The surface this antibody Fv covers on its target, a bacterial TfoX N-terminal domain-containing protein, is mostly helical, with short stretches of loop. It is rich in acidic side chains, with several basic residues and a small hydrophobic patch among them.

Target sequence: MTHSEILADRIRQALAHLFSVKEQKMIGGHSFMVNGKLCVGVYGSGDMLLRCDPKETDELLTRKGARWAEMNGKPMAKGWVLISSEGLTSQKDFDDWIGVALDFNRKRSQ

Starting Fv: VH: EVQLLESGGGLVQPGGSLRLSCAASGFTFRLHPMSWVRQAPGKGLEWVSTIIRYGYFAYDAESVKGRFTISRDNSKNTLYLQMNSLRAEDTAVYYCAKEQEIRTGGRYSEALGPWGQGTLVTVSS VL: QSALTQPRSVSGSPGQSVTISCTGTRSDIGGYNDLSWYQQHPGKAPKVIIYDVSNRPSGVPDRFSGSKSGNTASLTISGLQAEDEADYYCSADGDKNWLFGGGTKVTVL

Predicted structure:
Amino acid sequence: MTHSEILADRIRQALAHLFSVKEQKMIGGHSFMVNGKLCVGVYGSGDMLLRCDPKETDELLTRKGARWAEMNGKPMAKGWVLISSEGLTSQKDFDDWIGVALDFNRKRSQ
Amino acid sequence: EVQLLESGGGLVQPGGSLRLSCAASGFTFRLHPMSWVRQAPGKGLEWVSTIIRYGYFAYDAESVKGRFTISRDNSKNTLYLQMNSLRAEDTAVYYCAKEQEIRTGGRYSEALGPWGQGTLVTVSS
Amino acid sequence: QSALTQPRSVSGSPGQSVTISCTGTRSDIGGYNDLSWYQQHPGKAPKVIIYDVSNRPSGVPDRFSGSKSGNTASLTISGLQAEDEADYYCSADGDKNWLFGGGTKVTVL
Repeated sequence: MTHSEILADRIRQALAHLFSVKEQKMIGGHSFMVNGKLCVGVYGSGDMLLRCDPKETDELLTRKGARWAEMNGKPMAKGWVLISSEGLTSQKDFDDWIGVALDFNRKRSQ
Repeated sequence: EVQLLESGGGLVQPGGSLRLSCAASGFTFRLHPMSWVRQAPGKGLEWVSTIIRYGYFAYDAESVKGRFTISRDNSKNTLYLQMNSLRAEDTAVYYCAKEQEIRTGGRYSEALGPWGQGTLVTVSS
Repeated sequence: QSALTQPRSVSGSPGQSVTISCTGTRSDIGGYNDLSWYQQHPGKAPKVIIYDVSNRPSGVPDRFSGSKSGNTASLTISGLQAEDEADYYCSADGDKNWLFGGGTKVTVL
């Protein structure tokens, strides 16, 4: 399995208990939609892309493996974070990032 | 300054229940993992339970799994430990601890701290 | 069962050096697990004195140093002082848990 396929499987397992999850494969990525909204995805060769609260982005970027997500060579707006494999090594670290994405997804579904 | 204040300890009979609380201040509580660590009288430190930021996942030591439940109320900046089916070997001072993130030369690492003062739980007939 | 093994006690005279070992498995110490050391004086909460094997938090004297070789970490206290008399614990940040050693009492003679 590729690095991206392994990460997608980890995400799928972490979200398996949720009711309304839909996967979408795209050129260059793999997205997990929760309640009809982008929650988390696999980007590039195996980085996790996630949506988060824009107000919390600066603090989240201080965490291991976190960096600004980019589009067309430019940093995306606050509310997007890209996590390298370094930041997803332990199960605790991986679950922590999934929690960030789920928390924001919950806020948007209200 | 980060402050953690545990409460809810006391004397309880075997099979009983207690709920510990830890009031937190001086940091953005919801964004940090929190842990309970206990220390039996005259003994060493034993990790009990950890809850990640926001609270979607939690992990328990095998010795307490199924009996203790860690939780957090992020609107009240408060960490909890619900202890059920208590046994004599659960007698200990229970510490609340924040996970501290430390960056050195671009390297990121984690340690437990600061810790609260602890609250004593005594399980005795 | 991923216990970290420490000696029960070590002792030294003021000005001497003492070293405390902490031995685990490859998955506990030899891999990616962060390794830290905690000092605890009687009746007090623990405090971190070494993180990431060898780094000191601000305010911790430079006589405290840490190292790792294979599956064994070491804490060295040089220039031992009376205030260093305490219990010392190693700890590793595991996959789903925190591991602690059994603790070492340092006695200053």

Numbering runs sequentially along each chain and follows no antibody scheme. All structures and effects described here are computed, and none has been confirmed by experiment.

At the start, heavy-chain CDR-H1 faces target E56 and E59, and CDR-H2 lies along the target helix from K92 to R106. CDR-H3 reaches target R63 and K64, while light-chain CDR-L3 meets target Q91 and K92. Each mutant is built on the baseline, the best design so far, and compared with it.

The first mutant changes heavy-chain Y to N at position 59, in CDR-H2. The tyrosine rests against target K92 and hydrogen-bonds to target D95. The substitution is predicted to reduce affinity sharply and is dropped. No reliable bound structure emerges, but asparagine may be too short to serve both partners.

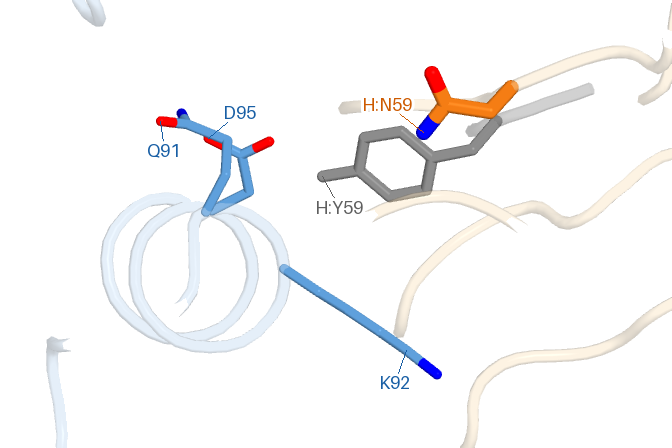
Heavy-chain Y to N at position 59 is shown near target Q91, K92 and D95, with the old side chain gray, the new one orange and target residues blue. Only one of the repeated predictions is pictured each time, with dashes for its possible hydrogen bonds; the text goes by what most predictions agree on, which may be fewer bonds.

In CDR-L3, the next mutant takes light-chain N to R at position 97, where the backbone hydrogen-bonds to target K92. This variant's predicted affinity sinks below the baseline, so asparagine stays. The complex is too uncertain to read, though a bulky positive side chain may sit poorly near the target lysine.

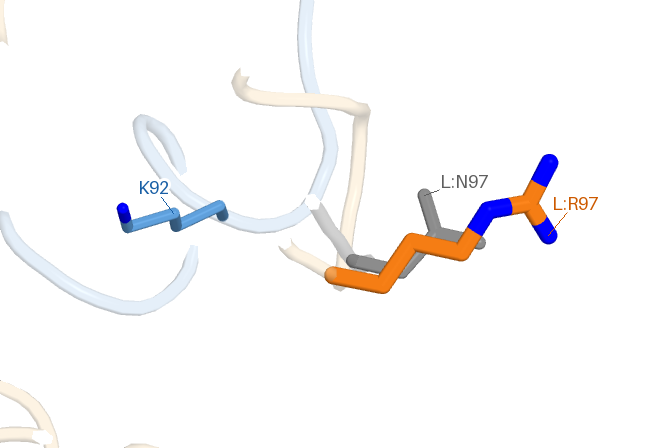
Light-chain N to R at position 97 is shown with target K92.

Another mutant changes heavy-chain Y to L at position 59, again replacing the tyrosine that touches target K92 and D95. Against the baseline, leucine likely loses on modelled binding and is set aside. Its placement is also uncertain. Since neither a polar nor a hydrophobic replacement serves, the site probably wants tyrosine's combination of ring, reach and hydroxyl.

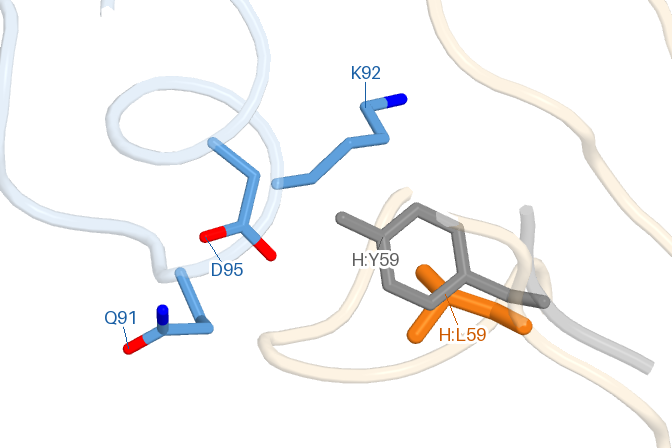
Heavy-chain Y to L at position 59 is shown with target Q91, K92 and D95.

Light-chain K to G at position 96 removes a CDR-L3 side chain that lies against target Q91. The substitution is expected to reduce affinity, and lysine is kept. There is no dependable model of this complex, but glycine may both give up that contact and loosen the loop.

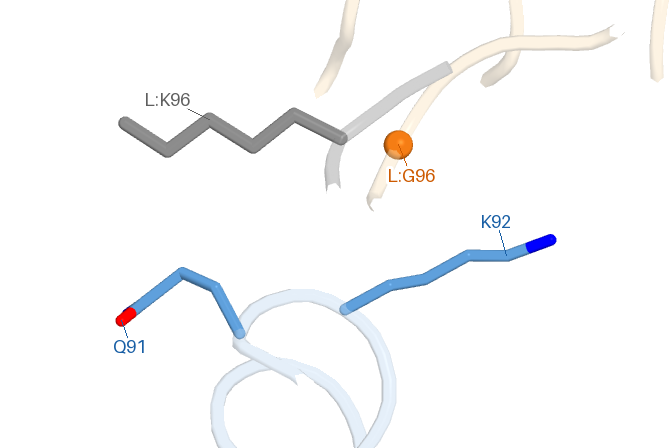
Light-chain K to G at position 96 is shown with target Q91 and K92.

Heavy-chain I to T at position 52 alters a CDR-H2 residue in contact with target D95 and D96. The variant's computed affinity rises above the baseline, and it becomes the new baseline. Threonine touches only target D96. Elsewhere, heavy-chain T28 and H32 gain hydrogen bonds to target E59 and R63 respectively, and heavy-chain R30 settles against target E56. A smaller, polar residue plausibly suits the acidic surface and lets CDR-H1 seat differently.

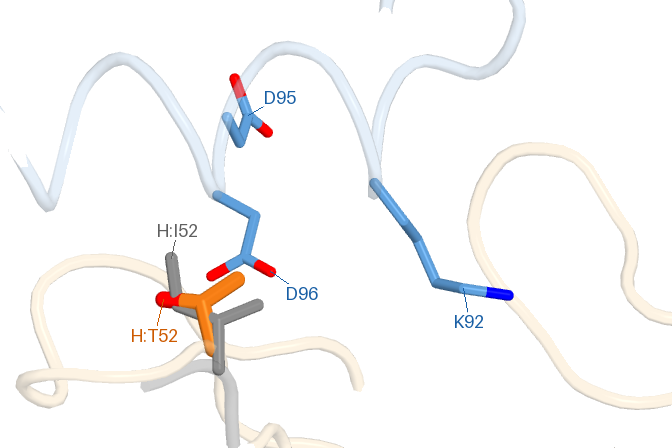
Heavy-chain I to T at position 52 is shown with target K92, D95 and D96.

Light-chain K to R at position 96 offers another long, basic side chain where lysine meets target Q91. Against the baseline, it likely ties on predicted binding and is not adopted. Arginine keeps the Q91 contact. Heavy-chain E110 gains a salt bridge to target R63, but hydrogen bonds to target T62 and R63 disappear and heavy-chain R30 nears the like-charged target K107. These shifts may cancel out.

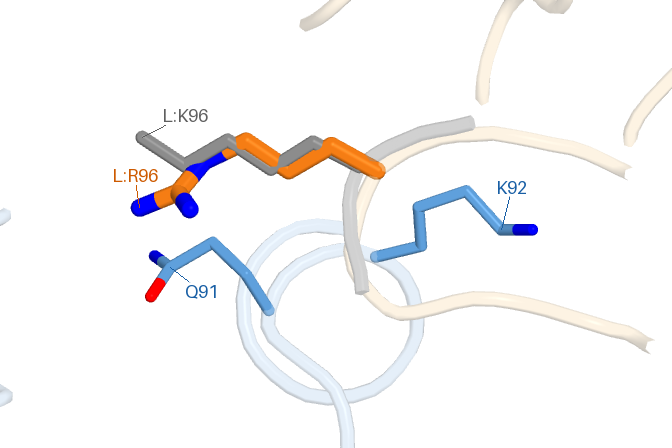
Light-chain K to R at position 96 is shown with target Q91 and K92.

The next mutant changes heavy-chain F to S at position 57, a CDR-H2 ring lying against target D95 and I98. The substitution reduces predicted affinity, so phenylalanine remains. Serine touches D95 but no longer reaches I98, and the CDR-H1 contacts that came with heavy-chain T52 vanish, although light-chain D95 picks up target S90. Uncovering the hydrophobic I98 is a likely cost.

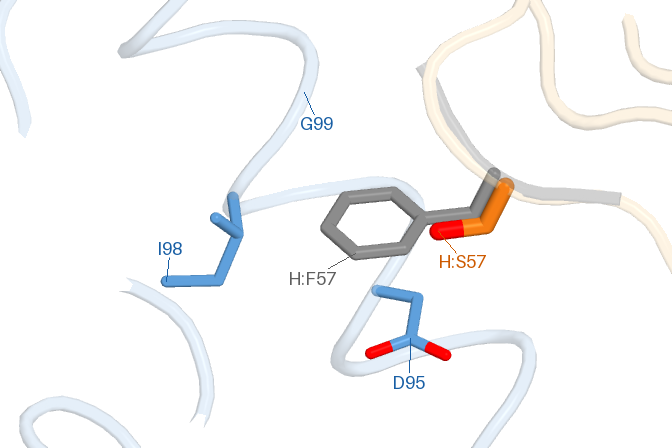
Heavy-chain F to S at position 57 is shown with target D95, I98 and G99.

In CDR-H1, heavy-chain P to M at position 33 replaces a proline that only grazes target D96. This variant's modelled affinity climbs above the baseline, and the methionine is carried forward. It lies against both target K92 and D96. The longer, uncharged side chain probably fills space that proline leaves open, enough to outweigh the loss of CDR-H1 hydrogen bonds to target E59 and R63.

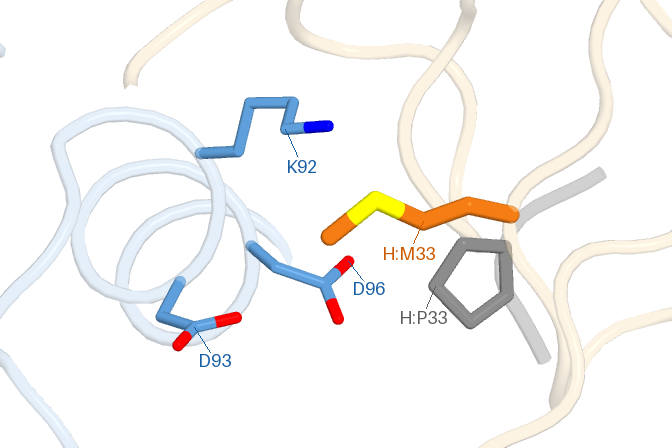
Heavy-chain P to M at position 33 is shown with target K92, D93 and D96.

Light-chain K to R at position 96 is tried on this new baseline, where the lysine still touches target Q91. The two designs likely tie on computed binding, and lysine stays. Arginine again holds Q91, and heavy-chain E101 gains contact with target R63. Either long, basic residue appears adequate here.

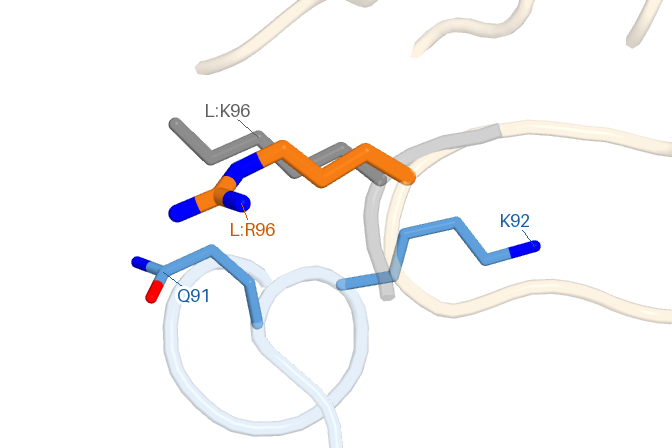
Light-chain K to R at position 96 is shown beside target Q91 and K92.

Heavy-chain R to Y at position 53 replaces a CDR-H2 arginine that forms a salt bridge and a backbone hydrogen bond with target D96. It also touches the like-charged target R63. The substitution is predicted to weaken binding greatly and is discarded. The model cannot place this mutant with confidence, but the salt bridge is probably worth much more than relief from the repulsion.

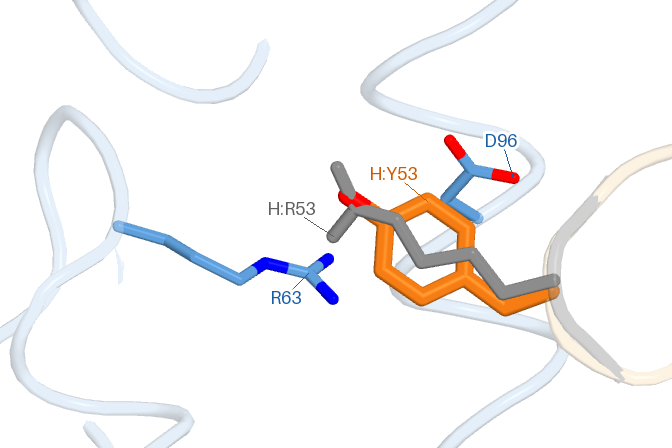
Heavy-chain R to Y at position 53 is shown with target R63 and D96.

Heavy-chain L to R at position 31 changes a CDR-H1 leucine that rests against target E59. The variant's predicted affinity rises far above the baseline, which it replaces. Arginine keeps the E59 contact, forms a salt bridge with target E56 and hydrogen-bonds through its backbone to target R63. Heavy-chain T52 now reaches target D95, heavy-chain R53 trades contact with target R63 for V100, and heavy-chain Y54 loses its hydrogen bond to target E56. Matching a positive charge to this acidic patch is the likeliest source of the gain.

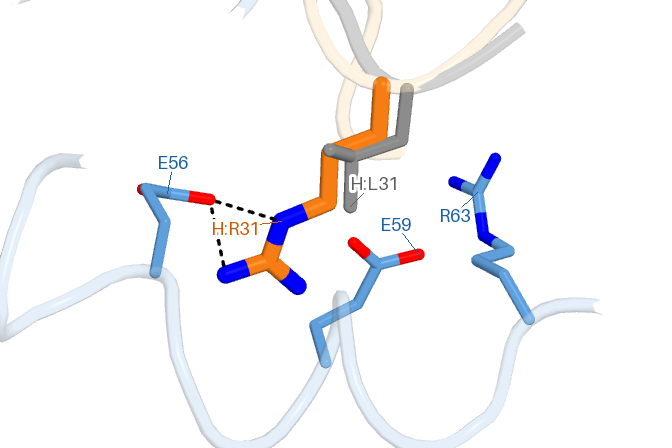
Heavy-chain L to R at position 31 is shown with target E56, E59 and R63.

In CDR-H3, heavy-chain Y to W at position 108 enlarges a ring that lies against target R63 and K64 and hydrogen-bonds to the backbone of target T62. Against the baseline, tryptophan is expected to bind about equally and is not retained. It keeps the R63 and K64 contacts without the hydrogen bond. Heavy-chain E110 gains a salt bridge to target K64, while heavy-chain E101 approaches the like-charged target D93. Aromatic contact may matter more here than the hydroxyl.

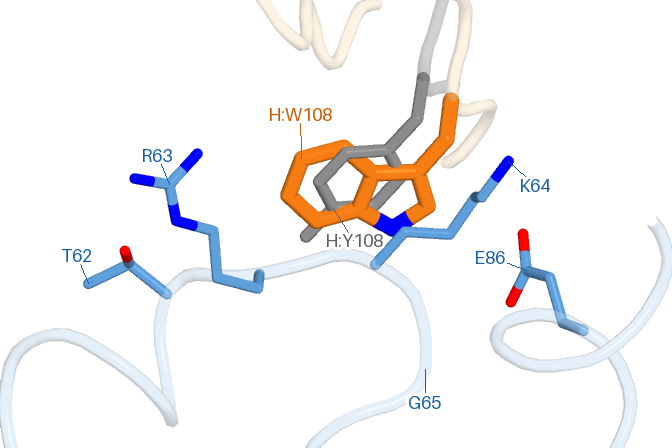
Heavy-chain Y to W at position 108 is shown with target T62, R63, K64, G65 and E86.

Heavy-chain M to D at position 33 puts an acid where methionine lies against target K92 and D96. The substitution reduces predicted affinity severely, so methionine stays. Aspartate loses those contacts and brings its negative charge near target D96. Heavy-chain R31 and R53 lose their backbone hydrogen bonds and heavy-chain T52 leaves target D95, though heavy-chain Y54 gains target G99. Repulsion and lost packing probably unsettle both loops.

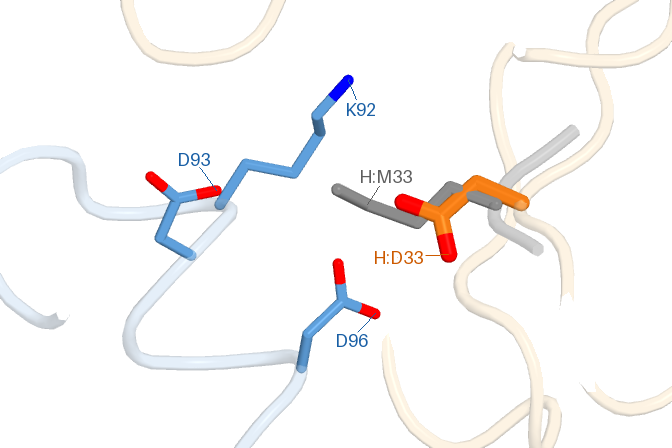
Heavy-chain M to D at position 33 is shown with target K92, D93 and D96.

Light-chain D to N at position 95 neutralizes a CDR-L3 residue that touches target Q91 and hydrogen-bonds to the backbones of target Q91 and K92. This variant's computed affinity stays about level with the baseline, and aspartate is kept. Asparagine makes the same contacts, suggesting that shape and hydrogen bonding matter here more than charge.

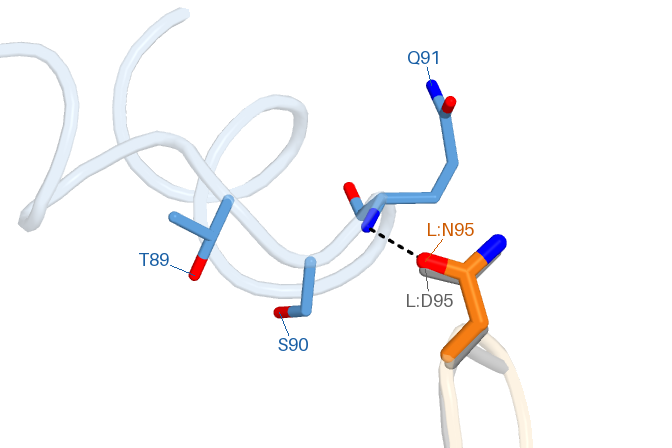
Light-chain D to N at position 95 is shown with target T89, S90 and Q91.

Heavy-chain Y to F at position 54 removes the hydroxyl from a CDR-H2 ring lying against target V100 and D103. Against the baseline, it likely ties on modelled binding, and tyrosine remains. Phenylalanine keeps both contacts. The hydroxyl no longer bonds to target E56 in this baseline, which may explain why it is dispensable.

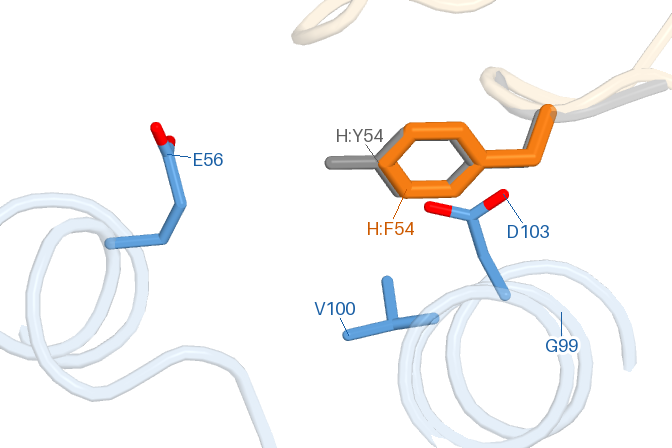
Heavy-chain Y to F at position 54 is shown with target E56, G99, V100 and D103.

The best design carries three heavy-chain substitutions: I to T at position 52, P to M at position 33 and L to R at position 31. It is predicted to bind far better than the starting Fv, and its interface is modelled with confidence.

Final Fv: VH: EVQLLESGGGLVQPGGSLRLSCAASGFTFRRHMMSWVRQAPGKGLEWVSTITRYGYFAYDAESVKGRFTISRDNSKNTLYLQMNSLRAEDTAVYYCAKEQEIRTGGRYSEALGPWGQGTLVTVSS VL: QSALTQPRSVSGSPGQSVTISCTGTRSDIGGYNDLSWYQQHPGKAPKVIIYDVSNRPSGVPDRFSGSKSGNTASLTISGLQAEDEADYYCSADGDKNWLFGGGTKVTVL

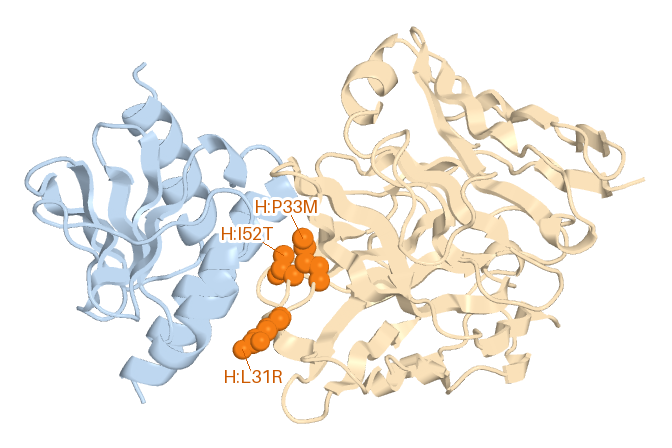
The final complex shows the target in pale blue and the binder in pale orange, with side chains that differ from the start as orange spheres.

For this target, the predictions favor positive charge facing the acidic helices, with arginine at heavy-chain 31 for target E56 and at heavy-chain 53 for target D96. Also beside target D96, they favor a long, uncharged side chain at heavy-chain 33 and a small, polar one at heavy-chain 52. Rings suit much of the remaining surface: tyrosine at heavy-chain 59 for target K92 and D95, and phenylalanine at heavy-chain 57 for target I98. Heavy-chain 54 accepts Y or F, and heavy-chain 108 accepts Y or W.

Around target Q91 and K92, the predictions support D or N at light-chain 95, K or R at light-chain 96, and asparagine at light-chain 97. Heavy-chain R30, heavy-chain Y56 and light-chain D93 engage target E56, R106 and K92 respectively, but their importance is untested. The predictions disfavor an acid at heavy-chain 33, giving up the arginine at heavy-chain 53, shrinking the rings at heavy-chain 57 or 59, glycine at light-chain 96 and arginine at light-chain 97.